Shaping a helical minibinder against a DUF2087 domain

A surface that mixes arginines, aspartates and tyrosines poses an awkward chemical problem: a partner must cover the nonpolar patches while making up for the water it strips from charged groups. Such a site lay on this target, a DUF2087 domain-containing protein from Clostridia. All structures and binding changes described here came from computation on predicted interfaces, and none was measured.

Target sequence: MLFERGLAMIKDKYKVTKEESEKVFINYFKVENGNEILSTLPSKEKKKVIVLKYIMKNFEASKKYDYKQINRKLKEIYSDYATIRRHLIDYGFMERTRDCKYYWVNERM

Starting binder, 66 residues: MKLTEKEKEELYSQLGLLIGEFDEFARFLKREAEESGSKEFSKFVKRLKRRFNKFEQDFVDFIESQ

Computed backbone of the complex, before any changes:
């Protein structure tokens, strides 16, 4: 087992229905020129997890993204890309090297 | 002239090291704030993280302008 002892990752903390996901998408994303743009980051944790799950659809499993690549992808979604990137790591959606050179999708559980 | 690609890569490398160390420090501060029960400490940690994100973005914007 490669994940931390005794604690579930935040990404797995909530059971989310399809209806809840769709409501959050409608309330927090706008579609501009074929791009899904995040209008604001929710303050409530469950909604934030749902937003981050939608954002993860932009990333391919088993692919490694360098620092510039991940920032570029996230900047297309939200202007404060560093906050989103940090949440993706902290909530367990992504992993990175200690020096932040490479990022990848967390495929654990 | 402006920065070479090699110089830009070195700046990104150093920035990545700093981000990694800041993340560890911020995780430590978050745990200390939670254990203390202090709302003021918790708000400070959130503010510090926001300011660091702005620092990071400004630094990247500078590199990319070169």
């Amino acid at each position: 087992m490669l994940f931390e002892r005794g604690l579930a990752m935040i990404k797995d903390k909530y059971k989310v229905t399809k209806e809840e996901s769709e409501k959050v998408f409608i309330n927090y994303f706008k579609v501009e020129n074929g791009n899904e743009i995040l209008s604001t980051l929710p303050s409530k944790e469950k909604k934030k997890v749902i937003v981050l799950k939608y954002i993860m659809k932009n990333f391919e499993a088993s692919k490694k993204y360098d620092y510039k690549q991940i920032n570029r992808k996230l900047k297309e979604i939200y202007s404060d890309y560093a906050t989103i990137r940090r949440h993706l790591i902290d909530y367990g959606f992504m992993e990175r090297t200690r020096d932040c050179k490479y990022y990848w999708v967390n495929e654990r559980m | 002239m402006k920065l070479t690609e090699k110089e830009k890569e070195e700046l990104y490398s150093q920035l990545g090291l700093l981000i990694g160390e800041f993340d560890e420090f911020a995780r430590f501060l978050k745990r200390e704030a939670e254990e203390s029960g202090s709302k003021e400490f918790s708000k400070f940690v959130k503010r510090l993280k926001r300011r660091f994100n702005k620092f990071e973005q400004d630094f990247v914007d500078f590199i990319e302008s070169q």

At the outset, Y12, L15 and I19 on the binder's first helix and V60 on its second gathered around the target's Y67. Binder D23 formed salt bridges with the target's R86 and R96. On the second helix, N53, E56 and Q57 met the target's stretch from D80 to R86. Each step changed the incumbent, meaning the best design so far. Positions being changed always belong to the binder, and target residues are marked as such.

Step 1. Changing L to T at position 15, E to R at position 21 and E to K at position 56 sent predicted binding sharply down. The variant could not be placed reliably on the target, so its contacts were unknown. L15 had rested against the target's Y67, E21 had grazed the target's R98, and E56 had hydrogen-bonded to that tyrosine while pairing with the target's R85. Putting positive charges near arginines was a plausible cause, although the smaller, more polar T15 could have contributed. The starting design remained the incumbent.

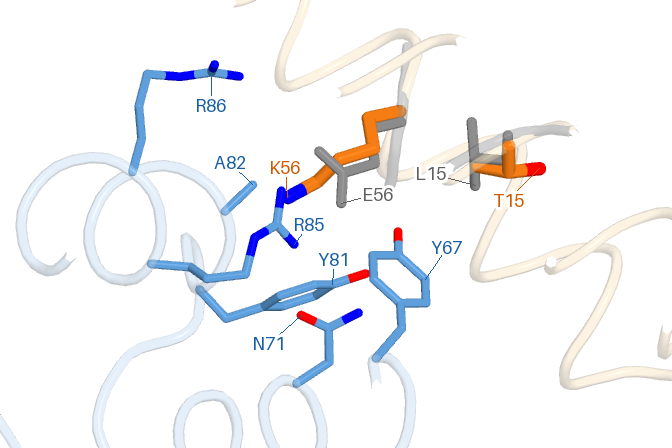
E to K at position 56 and L to T at position 15, laid onto the earlier pose near the target's Y67, R85 and R86, with old side chains gray, new ones orange and target residues blue. Each close-up shows one of several predicted models, with close polar atoms joined by dashes; the text follows the consensus of the predictions, so the two can differ.

Step 2. For E to D at position 21, the predicted call was essentially no effect on binding. The glutamate had only brushed the target's R98, whereas the shorter aspartate formed a salt bridge with it. An ion pair at the edge of an interface may only repay the cost of displacing water, which could explain the tie. The change was not kept.

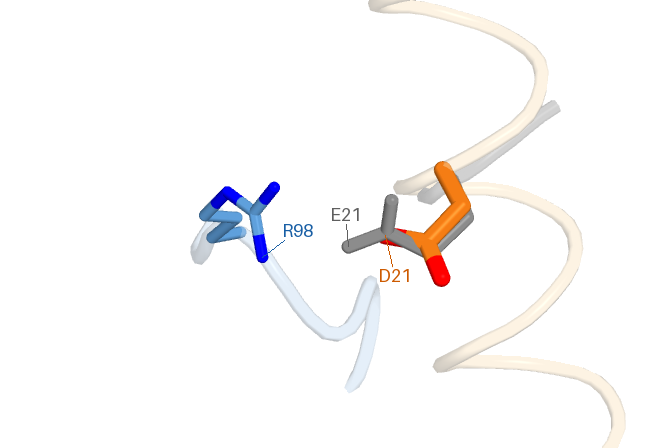
E to D at position 21, beside the target's R98.

Step 3. Introducing Y to F at position 12 and E to K at position 24 greatly lowered predicted binding. F12 lay against the target's Y67 and K68 just as the tyrosine had. E24 had made no lasting contact, but K24 brought a positive charge close to the target's R98. Binder Q57 also traded its hydrogen bond with the target's D80 for bonds to nearby backbone. Repulsion was the likelier explanation, though the missing hydroxyl was not tested separately. Both changes were dropped.

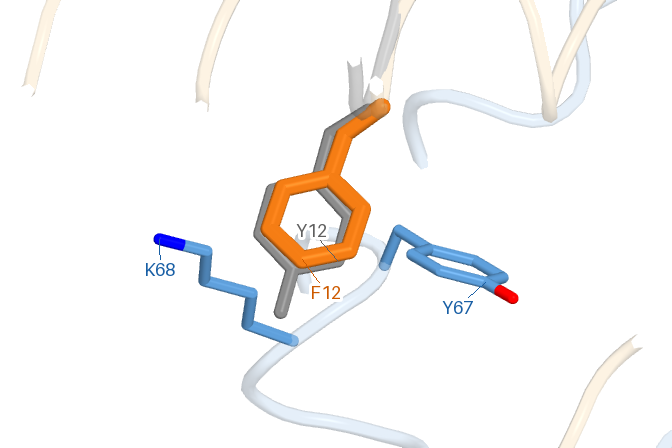
Y to F at position 12, with the target's Y67 and K68.

Step 4. N to L at position 53 was likely a major setback for predicted binding. The asparagine, on the second helix, had touched the target's A82 and hydrogen-bonded to its T83 and R86. Leucine is similar in size but its side chain cannot form those bonds, and no dependable arrangement of the complex emerged. This lone change suggested that the spot needed a polar group, and N53 stayed.

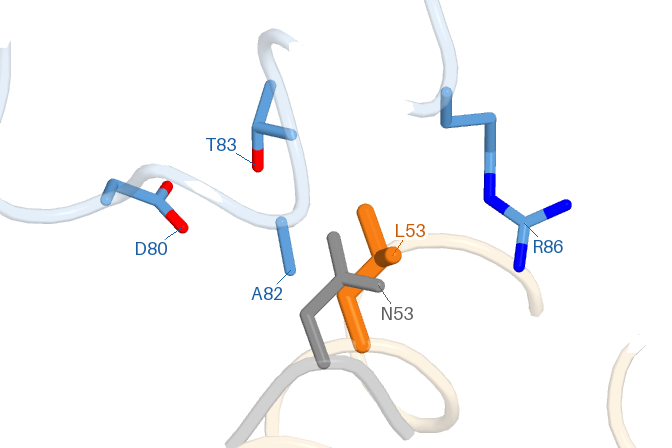
N to L at position 53, among the target's D80, A82, T83 and R86.

Step 5. According to the prediction, the variant with K to I at position 49 bound better than the incumbent. The lysine had scarcely reached the target's D90, while the isoleucine settled against the target's R86. Arginine has a hydrocarbon stem that a nonpolar neighbor can cover, and removing a positive charge nearby probably helped too. Binder K30 also gained a salt bridge with the target's D90. This variant became the incumbent.

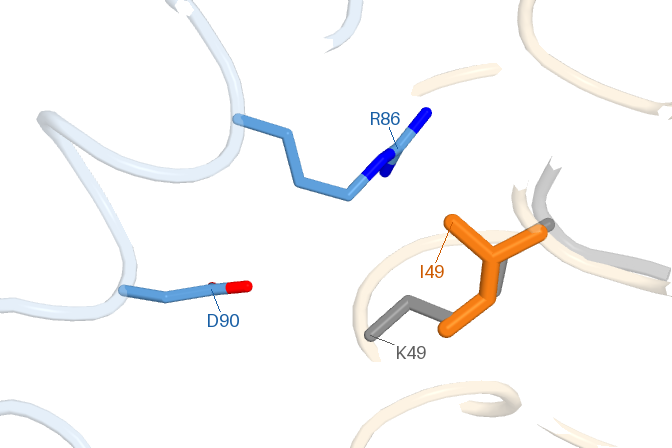
K to I at position 49, near the target's R86 and D90.

Step 6. Relative to the incumbent, K to R at position 30 with E to L at position 64 weakened the predicted association. R30 kept the salt bridge to the target's D90, but binder R27 lost one that it had been making to the same residue. Position 64 went from skimming the target's K68 to skimming its K75, giving the leucine little to bury against. Either change could have been responsible, and neither was retained.

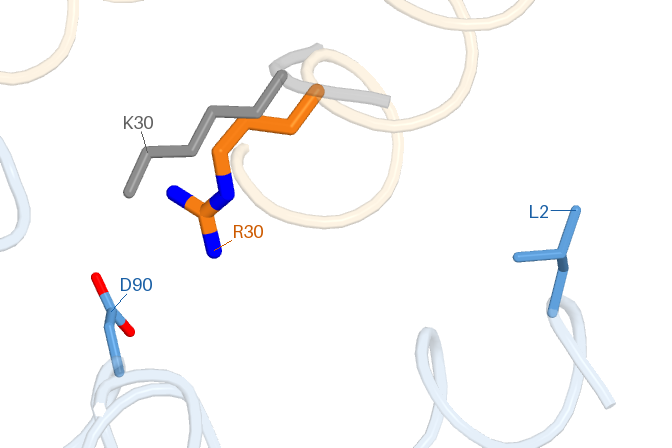
K to R at position 30, with the target's D90 and L2.

Step 7. With Y to R at position 12, D to N at position 23 and Q to M at position 57, predicted binding went down. R12 left the target's Y67 and sat against its like-charged K68. N23 still touched the target's R86 and R96 but could no longer form salt bridges. M57 covered the target's D80, Y81 and A82 without the glutamine's hydrogen bond to D80. Each change gave up a plausible attraction, so the blame could not be divided, and the incumbent stood.

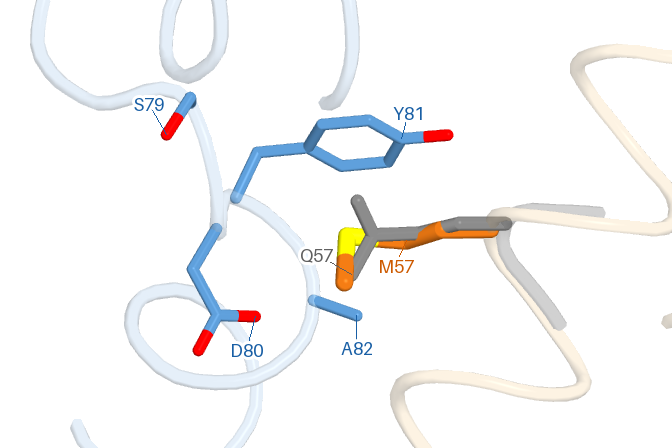
Q to M at position 57, alongside the target's S79, D80, Y81 and A82.

Step 8. For F to I at position 22, K to H at position 30 and N to M at position 53, the predicted call was much weaker binding. I22 lost the phenylalanine's contact with the target's R86, and H30 lost the salt bridge to the target's D90. M53 lay against the target's A82, T83 and R86 without hydrogen bonds. That echoed the leucine result, although the other losses may have mattered as much. The variant was discarded.

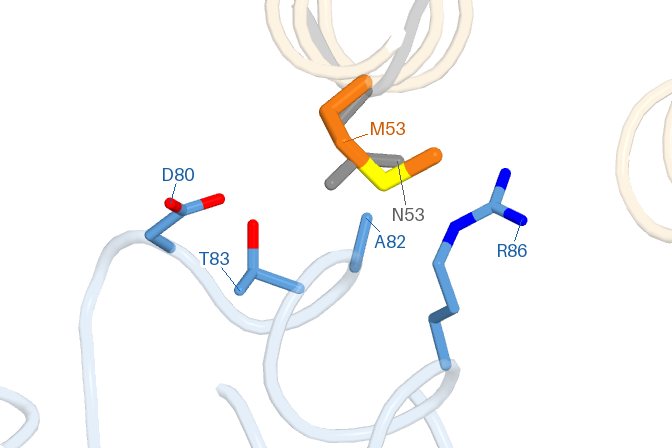
N to M at position 53, facing the target's A82, T83 and R86.

Step 9. Introducing E to D at position 40 and N to D at position 53 raised predicted binding. Position 40 stayed clear of the target in both forms. D53 kept its contact with the target's A82 and exchanged the asparagine's hydrogen bonds for a salt bridge with the target's R86. Binder Q57 shifted its hydrogen bonding from the target's D80 to the backbone of its S79 and Y81. A charge added with almost no change of shape was the natural explanation, though it was not isolated. Both changes entered the incumbent.

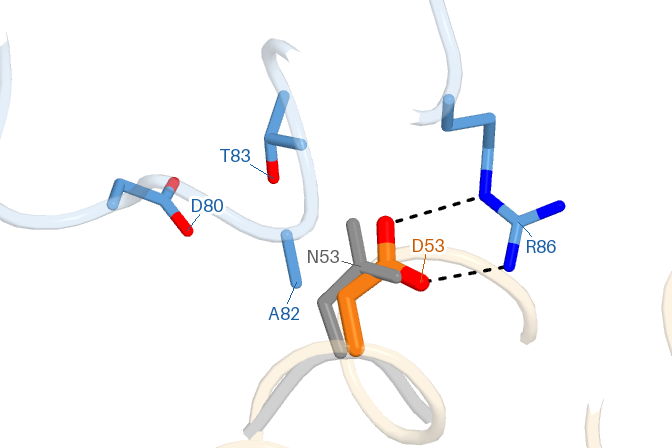
N to D at position 53, with the target's A82, T83 and R86.

Step 10. D to N at position 23, now on its own, was predicted to be a severe setback. The aspartate had bridged the target's R86 and R96, whereas the neutral amide kept just a hydrogen bond to R86. Binder L17 and F22 also lost their contacts with the target's D99 and R86, respectively. Since the two side chains are nearly the same shape, the negative charge appeared to be what mattered. D23 was retained.

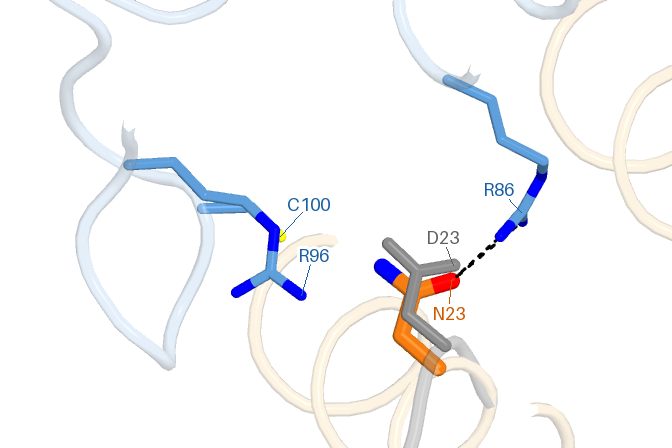
D to N at position 23, near the target's R86, R96 and C100.

Step 11. According to the prediction, the variant with G to S at position 20, S to T at position 36 and R to K at position 50 bound worse than the incumbent. G20 had lightly touched the target's R96, R98 and C100, and S20 added a hydrogen bond to the backbone of that R98. Position 36 remained out of contact, while K50 lost the arginine's salt bridge to the target's D80. That loss, or crowding at position 20, may have outweighed the new bond. None was carried forward.

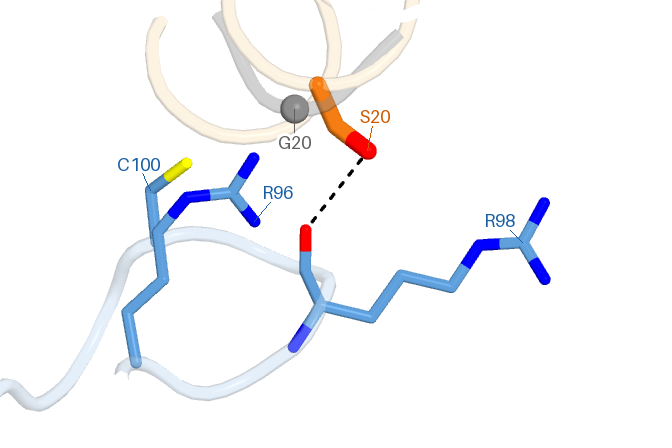
G to S at position 20, beside the target's R96, R98 and C100.

Step 12. Relative to the incumbent, I to R at position 19, E to P at position 24 and D to I at position 53 greatly weakened the predicted association. No trustworthy placement on the target was found. I19 had nestled against the target's Y67 and C100, an unpromising place for a charge. E24 had no regular target partner, but proline tends to disrupt a helix. Isoleucine could not reproduce the salt bridge from position 53 to the target's R86. Any of these might have sufficed, and all were dropped.

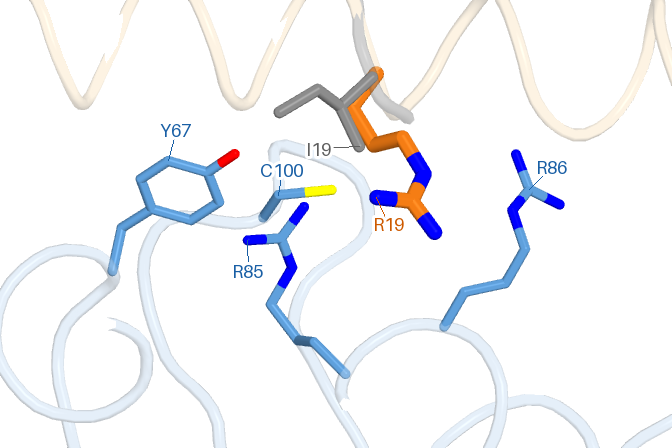
I to R at position 19, with the target's Y67, R85, R86 and C100.

Step 13. When L was changed to M at position 15, predicted binding stayed about where it was. Methionine leaned on the target's Y67 as leucine had, suggesting that either nonpolar side chain could serve. Elsewhere, gains such as a salt bridge from binder E9 to the target's K68 came with losses such as the contact between binder F22 and the target's R86. The incumbent kept L15.

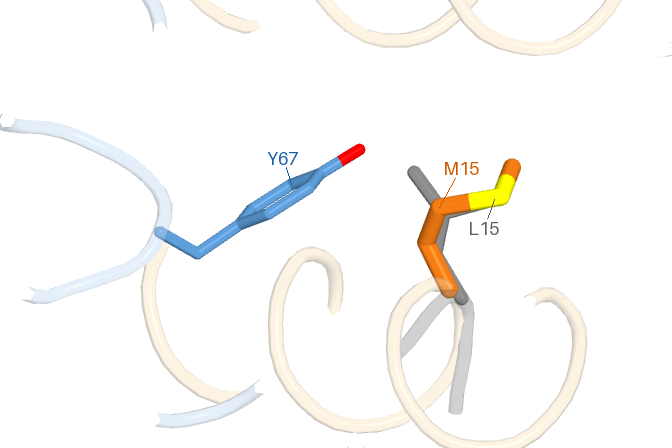
L to M at position 15, against the target's Y67.

Step 14. For D to Q at position 53, the predicted call was a large drop in binding. Glutamine hydrogen-bonded to the target's T83 but gave up the contact with its A82 and the salt bridge with its R86. Binder Q57 also lost its bonds to the backbone of the target's Y81 and A82. Polarity alone was apparently not enough: given how the neutral asparagine had fared, extra length probably hurt along with the lost charge. D53 stayed.

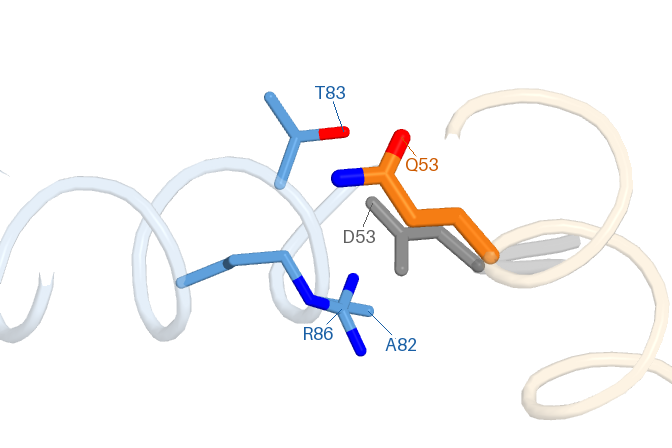
D to Q at position 53, among the target's A82, T83 and R86.

Step 15. Introducing E to D at position 21 into this later incumbent left predicted binding more or less intact. This time neither acid held a contact with the target, so the salt bridge seen in step 2 did not recur. The position seemed indifferent to the choice between them, and E21 remained.

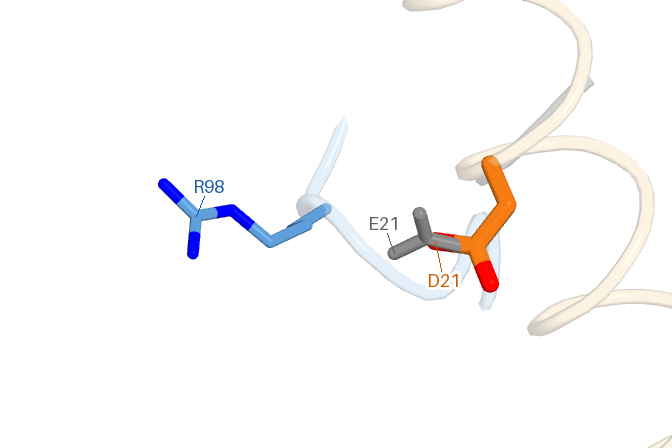
E to D at position 21, shown with the target's R98.

Step 16. The combination of F to L at position 41, S to A at position 42 and D to A at position 61 was likely an improvement in predicted binding. Positions 41 and 42 were away from the target before and after, and A61 gave up a glancing contact with the target's K75. Binder Q57 regained its hydrogen bond to the target's D80 while losing those to the backbone of its S79 and A82. The contacts did not explain the gain. Alanine favors helices and may have steadied the second one, but no single change could be credited. All three were kept.

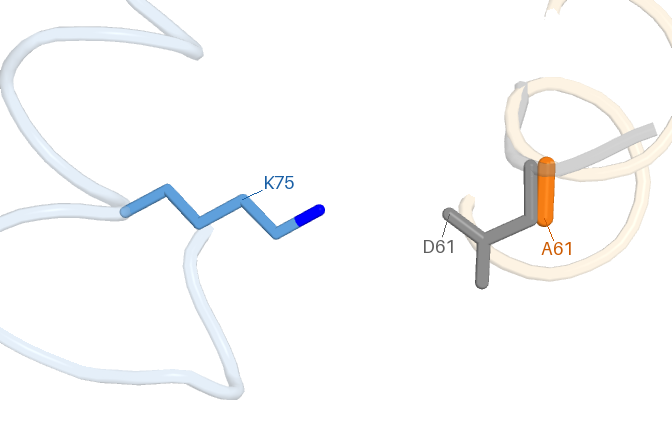
D to A at position 61, with the target's K75.

The design from step 16 was the best overall and was predicted to bind far better than the start, with a confidently modelled interface. It carried D40, L41, A42, I49, D53 and A61.

Final sequence: MKLTEKEKEELYSQLGLLIGEFDEFARFLKREAEESGSKDLAKFVKRLIRRFDKFEQDFVAFIESQ

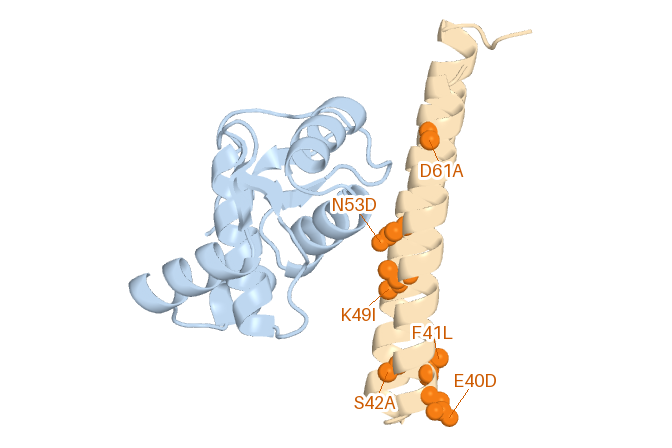
The whole final complex, with the target pale blue, the binder pale orange and side chains that differ from the start as orange spheres.

For this target, the predictions favored short acids facing the arginines: aspartate at binder position 23 for the target's R86 and R96, and aspartate at position 53 for the same R86, with isoleucine at position 49 covering that arginine. Around the target's Y67, the best design kept nonpolar contacts from Y12, I19, V60 and position 15, where leucine and methionine did equally well. It also kept E56 for the target's R85, Q57 for its D80 and Y81, and K30 for its D90, though these were only ever changed in combination.

The predictions argued most clearly against neutralizing position 23 and against nonpolar or longer side chains at position 53. Less certainly, they disfavored new positive charges near the target's K68, R85 and R98, and proline within the first helix. An added salt bridge at the rim brought no predicted benefit, whereas the chemistry surrounding the target's R86 mattered repeatedly.